Interviewer: What surface of the target does this antibody cover?

Designer: A helix and the neighbouring strand edge of an HMA domain-containing protein from Pentapetalae. Every structure and binding outcome here is computed, and none is measured.

Interviewer: These are the sequences, numbered sequentially along each chain rather than by an antibody scheme.

Target: MANVVELKVGLHCDECIKKILRAIKKIEDIETYDIDKQLSKVTVTGNVTTEEVIKVIHKVGKQASNWGQQEPSADNCYSYSV

Starting Fv: VH: QVQLVQSGAEVKKPGSSVKVSCKASGGSLDLLVVSWVRQAPGQGLEWMGWIFLVLGTTNYAQKFQGRVIITADESSNTAYMELNSLKSEDTAVYYCAKLGPYFLGVRLILGDEDADIWGQGTMVTVSS VL: DIVLTQTPLSLPVSLGDQASISCRSSQSVLHGDGDTYLHWYLQKPGQSPKLLIYKVSNRASGVPDRFSGSGSGTDFTLKISRVEAEDLGVYFCSQEDESGDITFGAGTKLELK

In silico complex, binder last:
């Protein structure tokens, strides 16, 4: 049974997006991944819970919250490539 | 917006190899699933394989398995397709492309619209 | 391998006509996630192909609403409600299977009578 998990995650640079993508790809029960840089939004579908996805994102040092909730303020994806 | 620019036309003898490059600009190549698709003169499209560099994965069409090598170099933001043991029937335009917004259930919106991205094509002519 | 059969291979039209192009797969292209990864491209003369429709019925960005896609199982259709000169060219359907293998139909040339 597929659930839809929608999260707000800092996606300010390509390295943040790569890190997030690698993290959530480790979850075998995810069927689809939607990563929107402009909205800072990660949507996944599959046999997975919001808590599972948040845990995986936290393990790579990123903050994640439910879409539409007040954002955790401390998350940064910065590697400054100048 | 991301663009894909390919290396120039090549004329090759049967039995030789060709290596076509595909350089991304305006974004990171490793966030694209880069497919290689060829089109013989007056013919349709034929998928050869893809690479998804961020995950380190490749996939090859069965017809080309063993003859094609698809690689990518993050530092130069360039993908490559090498086709070995060339025959005259390999004469074609070779494209690199991100074929669409979804691949294996993955959609990345990186500031561009949900669109495909195609290189300009590289003509490879195999003649004796 | 999944084979996509397009009909017709050549479709002569007058501007303003409705056009309909069929793509039939050798086996179901419905994935376990409930989606069907069947797509349509247009290749205008001298150009690279360009995506029109993805996942059966979704128009790619910038594609006019005179283009529509439909179908399920093994039978899929692209329709153009009123053909314009910019619509001329070769239309390809494609599919991607759950292993990431991609196939294309042979193409349908939309051309003036």
């Amino acid at each position: 049974m597929a659930n839809v998990v929608e999260l707000k995650v800092g996606l300010h640079c390509d390295e943040c997006i790569k890190k997030i993508l690698r993290a959530i790809k480790k979850i075998e029960d995810i069927e689809t991944y939607d990563i929107d840089k402009q909205l800072s939004k990660v949507t996944v579908t599959g046999n997975v819970t919001t808590e599972e996805v948040i845990k995986v994102i936290h393990k790579v040092g990123k903050q994640a919250s439910n879409w539409g909730q007040q954002e955790p303020s401390a998350d940064n994806c910065y590697s400054y490539s100048v | 917006q991301v663009q894909l620019v390919q290396s120039g036309a090549e004329v090759k003898k049967p039995g030789s190899s060709v290596k076509v490059s595909c350089k991304a600009s305006g974004g990171s190549l490793d966030l694209l699933v880069v497919s290689w698709v060829r089109q013989a003169p007056g013919q349709g499209l034929e998928w050869m394989g893809w690479i998804f560099l961020v995950l380190g994965t490749t996939n090859y069409a069965q017809k080309f398995q063993g003859r094609v090598i698809i690689t990518a170099d993050e530092s130069s933001n360039t993908a490559y397709m090498e086709l070995n043991s060339l025959k005259s029937e390999d004469t074609a335009v070779y494209y690199c492309a991100k074929l669409g917004p979804y691949f294996l259930g993955v959609r990345l919106i990186l500031g561009d619209e949900d669109a495909d991205i195609w290189g300009q094509g590289t003509m490879v002519t195999v003649s004796s | 391998d999944i084979v996509l059969t397009q009909t017709p291979l050549s479709l002569p039209v007058s501007l303003g006509d409705q056009a309909s192009i069929s793509c039939r797969s050798s086996q179901s292209v419905l994935h376990g996630d409930g989606d069907t990864y069947l797509h349509w491209y247009l290749q205008k003369p001298g150009q690279s192909p360009k995506l029109l429709i993805y996942k059966v019925s979704n128009r790619a960005s910038g594609v006019p609403d005179r283009f529509s896609g439909s179908g399920s199982g093994t039978d899929f259709t692209l329709k153009i409600s009123r053909v314009e000169a910019e619509d001329l060219g070769v239309y390809f359907c494609s599919q991607e299977d759950e292993s990431g293998d991609i196939t294309f139909g042979a193409g349908t040339k939309l051309e003036l009578k």

How do they meet?

Designer: Heavy CDR-H1 and CDR-H2 cover the target helix, where heavy D30 and framework E74 form salt bridges with K18. CDR-H3 runs along the target strand, its backbone hydrogen-bonding to Y33, I35 and K37. This design is our first template, the running best against which each candidate is compared.

Interviewer: What happens with heavy V106L, R107L, L108S and L110F, all in CDR-H3?

Designer: The candidate underperforms in silico. In the template, V106 rests against target Y33, L108 against I35 and L110 against I17, while R107 bonds to the strand backbone and pairs with D34. The candidate cannot be placed reliably. Losing a charge pair and a hydrophobic side chain may matter, but no edit is isolated.

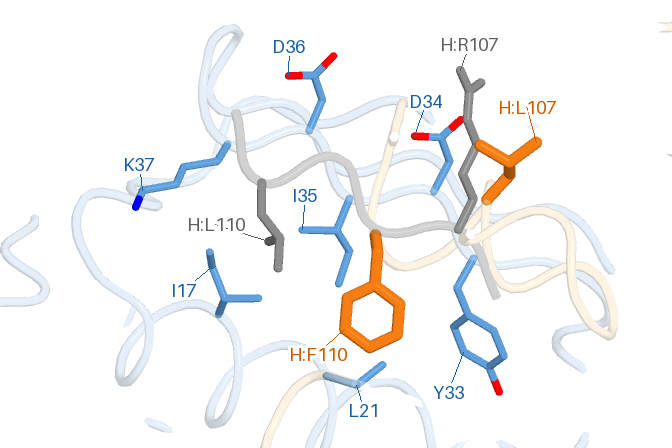
Heavy R107L and L110F laid onto the template's pose near target I17, L21 and Y33 to K37, with old side chains gray, new ones orange and target residues blue. Here and below, any dashes link polar atoms that lie close in one sampled model; the text follows the consensus of the predictions, so the two can differ.

Interviewer: And heavy L31A in CDR-H1 with L108H in CDR-H3?

Designer: They are predicted to weaken binding. Heavy L31 lies against target D14, I17 and K18, and L108 against I35; afterwards, the binding geometry is uncertain. Alanine is shorter and histidine more polar, so either could cost hydrophobic contact.

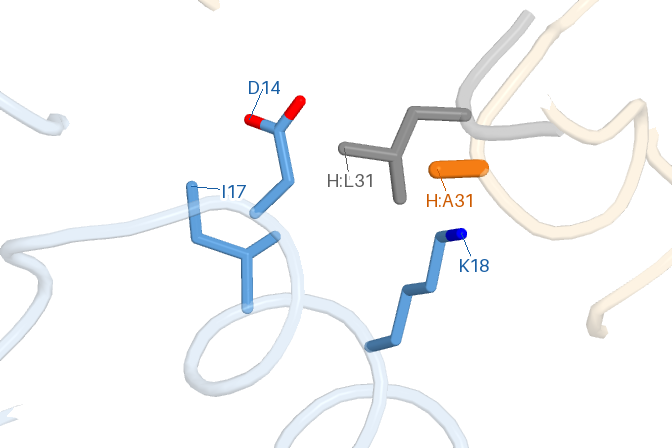
Heavy L31A beside target D14, I17 and K18.

Interviewer: How about heavy V54A, G105A and I109M, with light D33M?

Designer: The calculation sees essentially no change. In CDR-H2, A54 only grazes target L21 and R22, where valine meets both and K18. A105 loses the backbone bond to target Y33, and light 33 loses a faint contact with T32. Heavy M109 keeps isoleucine's contact with D36 and its bonds to I35 and K37, which use backbone atoms. The contacts don't explain why the losses cost so little.

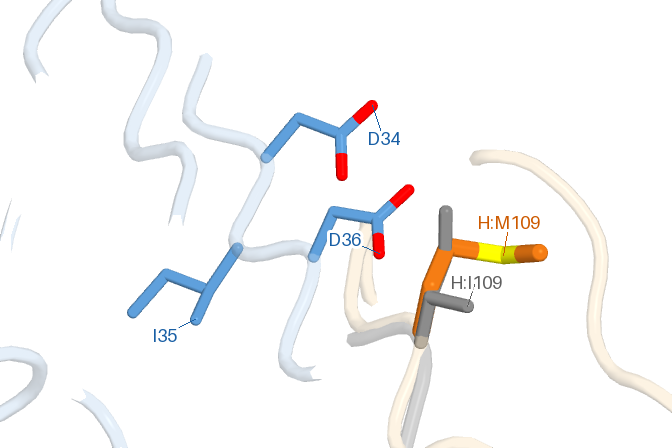
Heavy I109M beside target D34, I35 and D36.

Interviewer: Next come heavy S28N, D30Y and L31T in CDR-H1, plus F52L in CDR-H2.

Designer: That is a predicted loss. The original CDR-H1 residues all contact target K18, and F52 brushes L21. With no trustworthy placement for the candidate, I can only suspect the removal of D30's charge or L31's hydrophobic bulk.

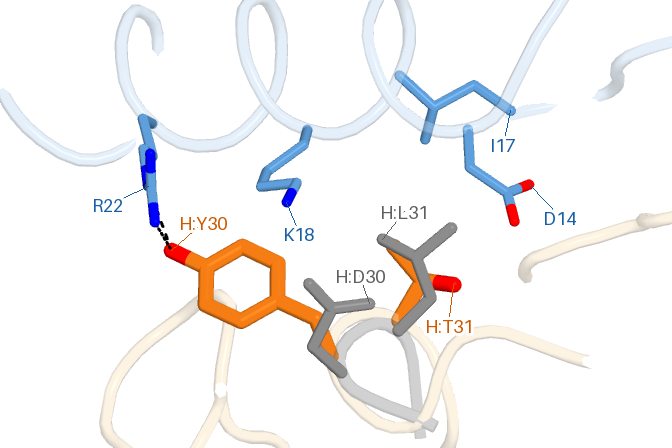
Heavy D30Y and L31T near target D14, I17, K18 and R22.

Interviewer: What of heavy V54K and G105R?

Designer: The pair is strongly disfavored by the calculation. Valine sits against target K18, L21 and R22, and glycine bonds to the Y33 backbone; the new complex is too uncertain to read. A long, positive lysine beside K18 and R22 plausibly fits badly, though the arginine may contribute.

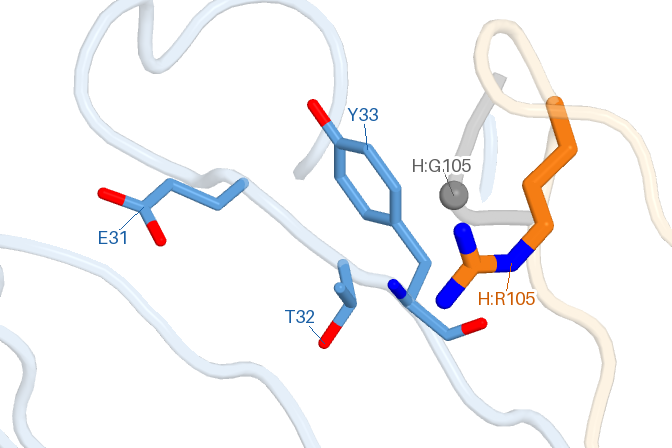
Heavy G105R laid onto the template's pose near target E31, T32 and Y33.

Interviewer: And heavy L104M alone, in CDR-H3?

Designer: It outperforms in silico and becomes the template. Leucine skims target E31, while methionine has no lasting target contact. Light D33 now settles against target T32, so the effect may be indirect.

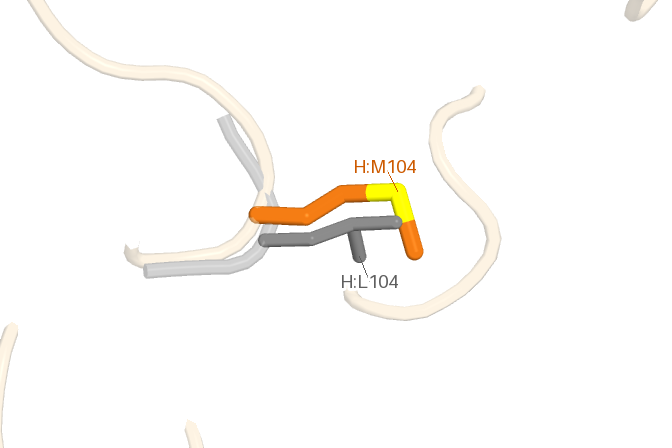
Heavy L104M, with no target residue close enough to be drawn.

Interviewer: In the same loop, what do heavy P101Q and G105Y do?

Designer: They bring a predicted gain, and both carry forward. Position 101 stays off the target. Y105 keeps the backbone bond to target Y33 and adds side-chain contact with E31 and Y33, offering an aromatic surface that glycine lacks. Heavy L55 also reaches R22 and Y33, and E74 pairs with R22, while S28 lets go of D14 and K18. This candidate alone cannot divide the credit.

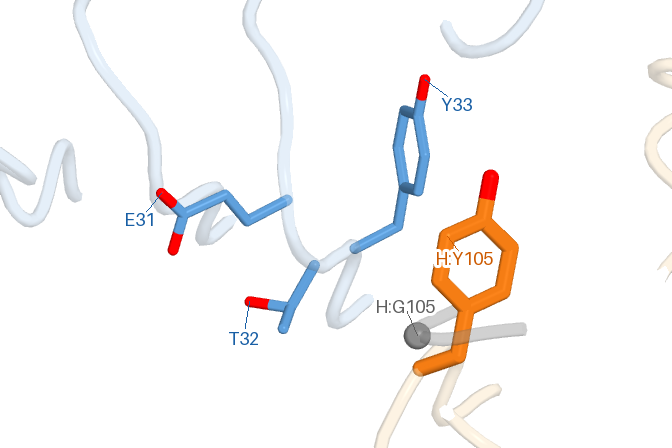
Heavy G105Y beside target E31, T32 and Y33.

Interviewer: How does heavy V54L fare?

Designer: It underperforms the template in silico. Leucine adds target L21 to valine's contacts with K18 and R22. Despite some new polar contacts nearby, heavy L31 loses I17, F52 loses L21 and L55 loses R22. I infer that a larger side chain here displaces its neighbours.

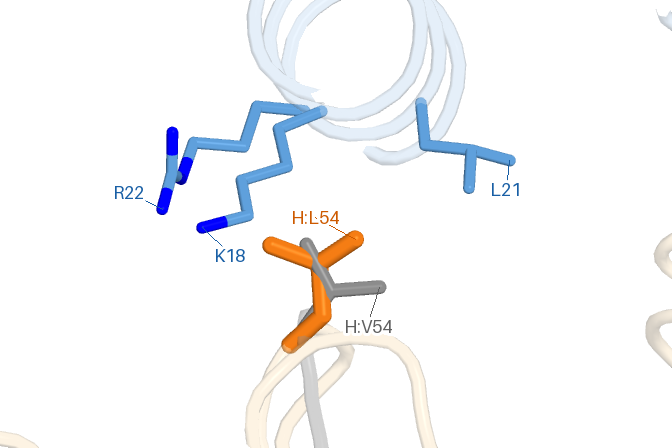
Heavy V54L beside target K18, L21 and R22.

Interviewer: And heavy D30N?

Designer: Binding is predicted to weaken sharply. Asparagine still lies against target K18, but the salt bridge goes, as do heavy L31's contact with K18 and V54's with R22. Since the two side chains are similar in size, the negative charge is probably what matters.

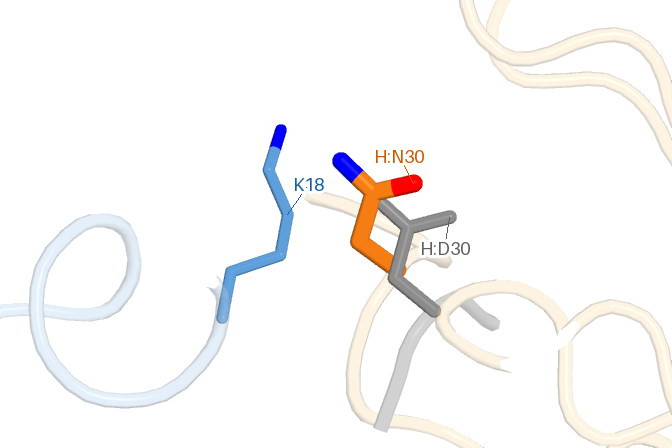
Heavy D30N beside target K18.

Interviewer: Take heavy D30L, L55M, Y105R and L110I together.

Designer: The predicted loss is large. L30 touches target K18 without a salt bridge, and M55 keeps L21, K25 and Y33 but drops R22. R105 only skims T32 and Y33, giving up tyrosine's close contact and backbone bond, while position 110 stays marginal. The missing charge fits the D30N result, but the other edits may add to it.

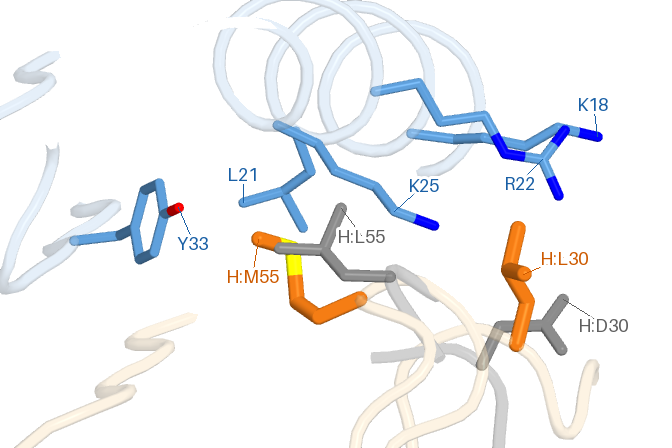
Heavy L55M and D30L near target K18, L21, R22, K25 and Y33.

Interviewer: What about heavy G111N with light L30V, G32R and G100D?

Designer: The calculation favors this set, making it the new template. The positions lie in CDR-H3, CDR-L1 and CDR-L3, and none holds a target contact before or after. Replacing glycines might restrict the loops, but the contacts offer no explanation.

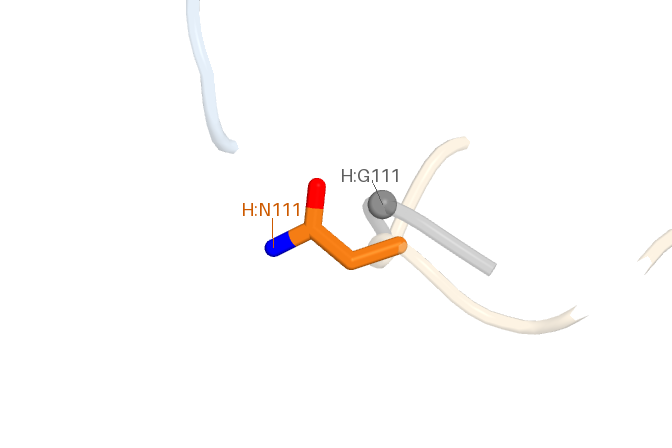
Heavy G111N, with no target residue within drawing range.

Interviewer: And heavy Y105G, a return to the starting residue?

Designer: It underperforms badly in silico. Glycine keeps the backbone bond to target Y33 but loses the ring's contact with it. Heavy L55 also leaves Y33, and E74 loses its salt bridge to R22. This isolates the tyrosine's value in this template, and suggests that it helps seat CDR-H2 as well.

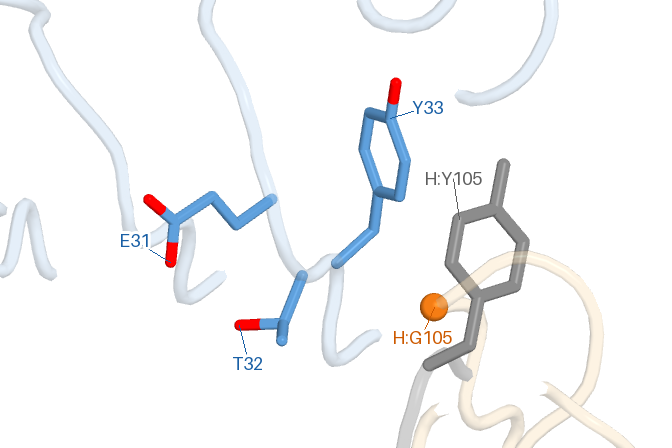
Heavy Y105G beside target E31, T32 and Y33.

Interviewer: What does light H31F do in CDR-L1?

Designer: It is predicted to weaken binding. Neither histidine nor phenylalanine keeps in touch with the target, so the interface gives no reason.

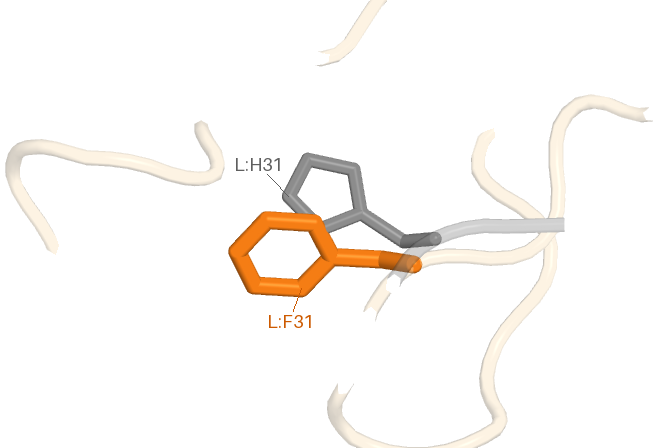
Light H31F, with the template laid onto the new pose and no target residue near enough to draw.

Interviewer: And heavy F52Y?

Designer: The calculation disfavors it heavily. Phenylalanine rests against target L21, whereas the tyrosine version has no dependable placement. The added hydroxyl may be hard to accommodate at this hydrophobic contact.

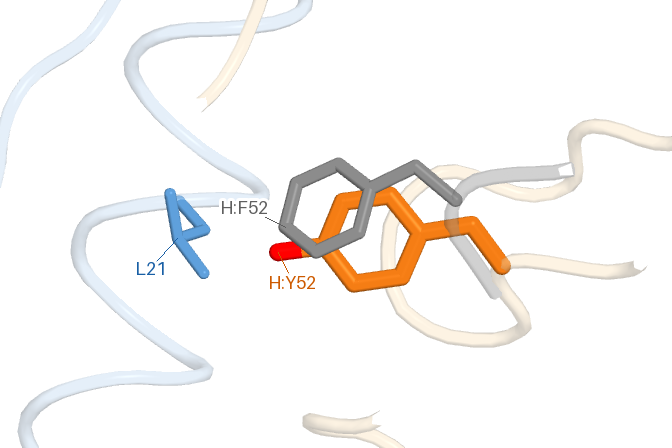
Heavy F52Y beside target L21.

Interviewer: How do heavy D30Q, T57W, V106L and I109K compare?

Designer: They give a large predicted loss. W57 in CDR-H2 and L106 come against target Y33, but heavy Y105 loses its side-chain contact there, perhaps crowded out. K109 preserves the backbone bonds and the D36 contact. Q30 again touches K18 without a salt bridge, a likely contributor.

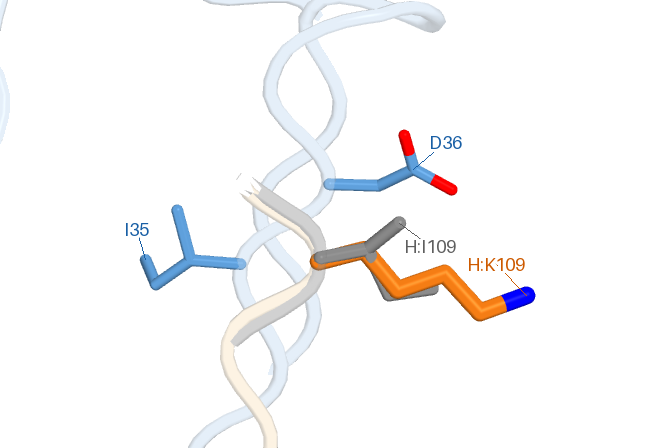
Heavy I109K beside target I35 and D36.

Interviewer: Which design is best overall?

Designer: The one carrying heavy P101Q, L104M, G105Y and G111N with light L30V, G32R and G100D. It far outperforms the start in silico, though its modelled interface is only moderately certain.

Final Fv: VH: QVQLVQSGAEVKKPGSSVKVSCKASGGSLDLLVVSWVRQAPGQGLEWMGWIFLVLGTTNYAQKFQGRVIITADESSNTAYMELNSLKSEDTAVYYCAKLGQYFMYVRLILNDEDADIWGQGTMVTVSS VL: DIVLTQTPLSLPVSLGDQASISCRSSQSVVHRDGDTYLHWYLQKPGQSPKLLIYKVSNRASGVPDRFSGSGSGTDFTLKISRVEAEDLGVYFCSQEDESDDITFGAGTKLELK

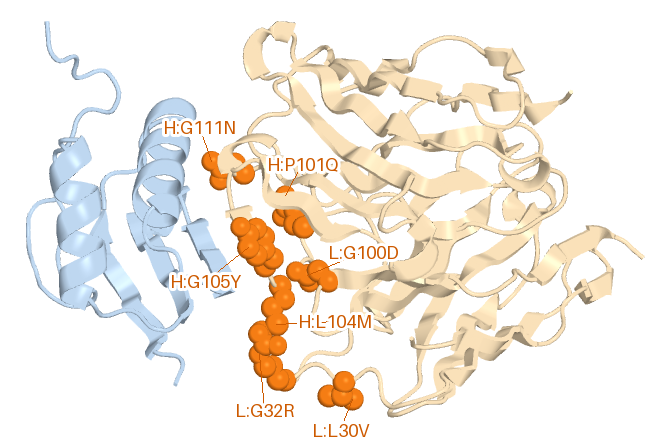
The whole final complex, with the target pale blue, the binder pale orange and side chains that differ from the start as orange spheres.

Interviewer: So what does this target want from a binder?

Designer: On the helix, the predictions favor negative charge facing target K18 and R22, supplied by heavy D30 and E74. Around it they favor hydrophobic side chains: leucine at heavy 31 and 55, phenylalanine at 52 and a compact residue such as valine at 54. On the strand, they favor tyrosine at heavy 105 against target Y33, with the backbone of heavy 105, 107 and 109 bonded along the edge. R107 against D34 and L108 against I35 look worth keeping, although neither is edited alone.

They disfavor neutralizing heavy 30, enlarging 54, adding a hydroxyl at 52 or stripping the ring from 105. Loop positions off the target also shift the predictions in both directions, so they cannot be assumed free to change.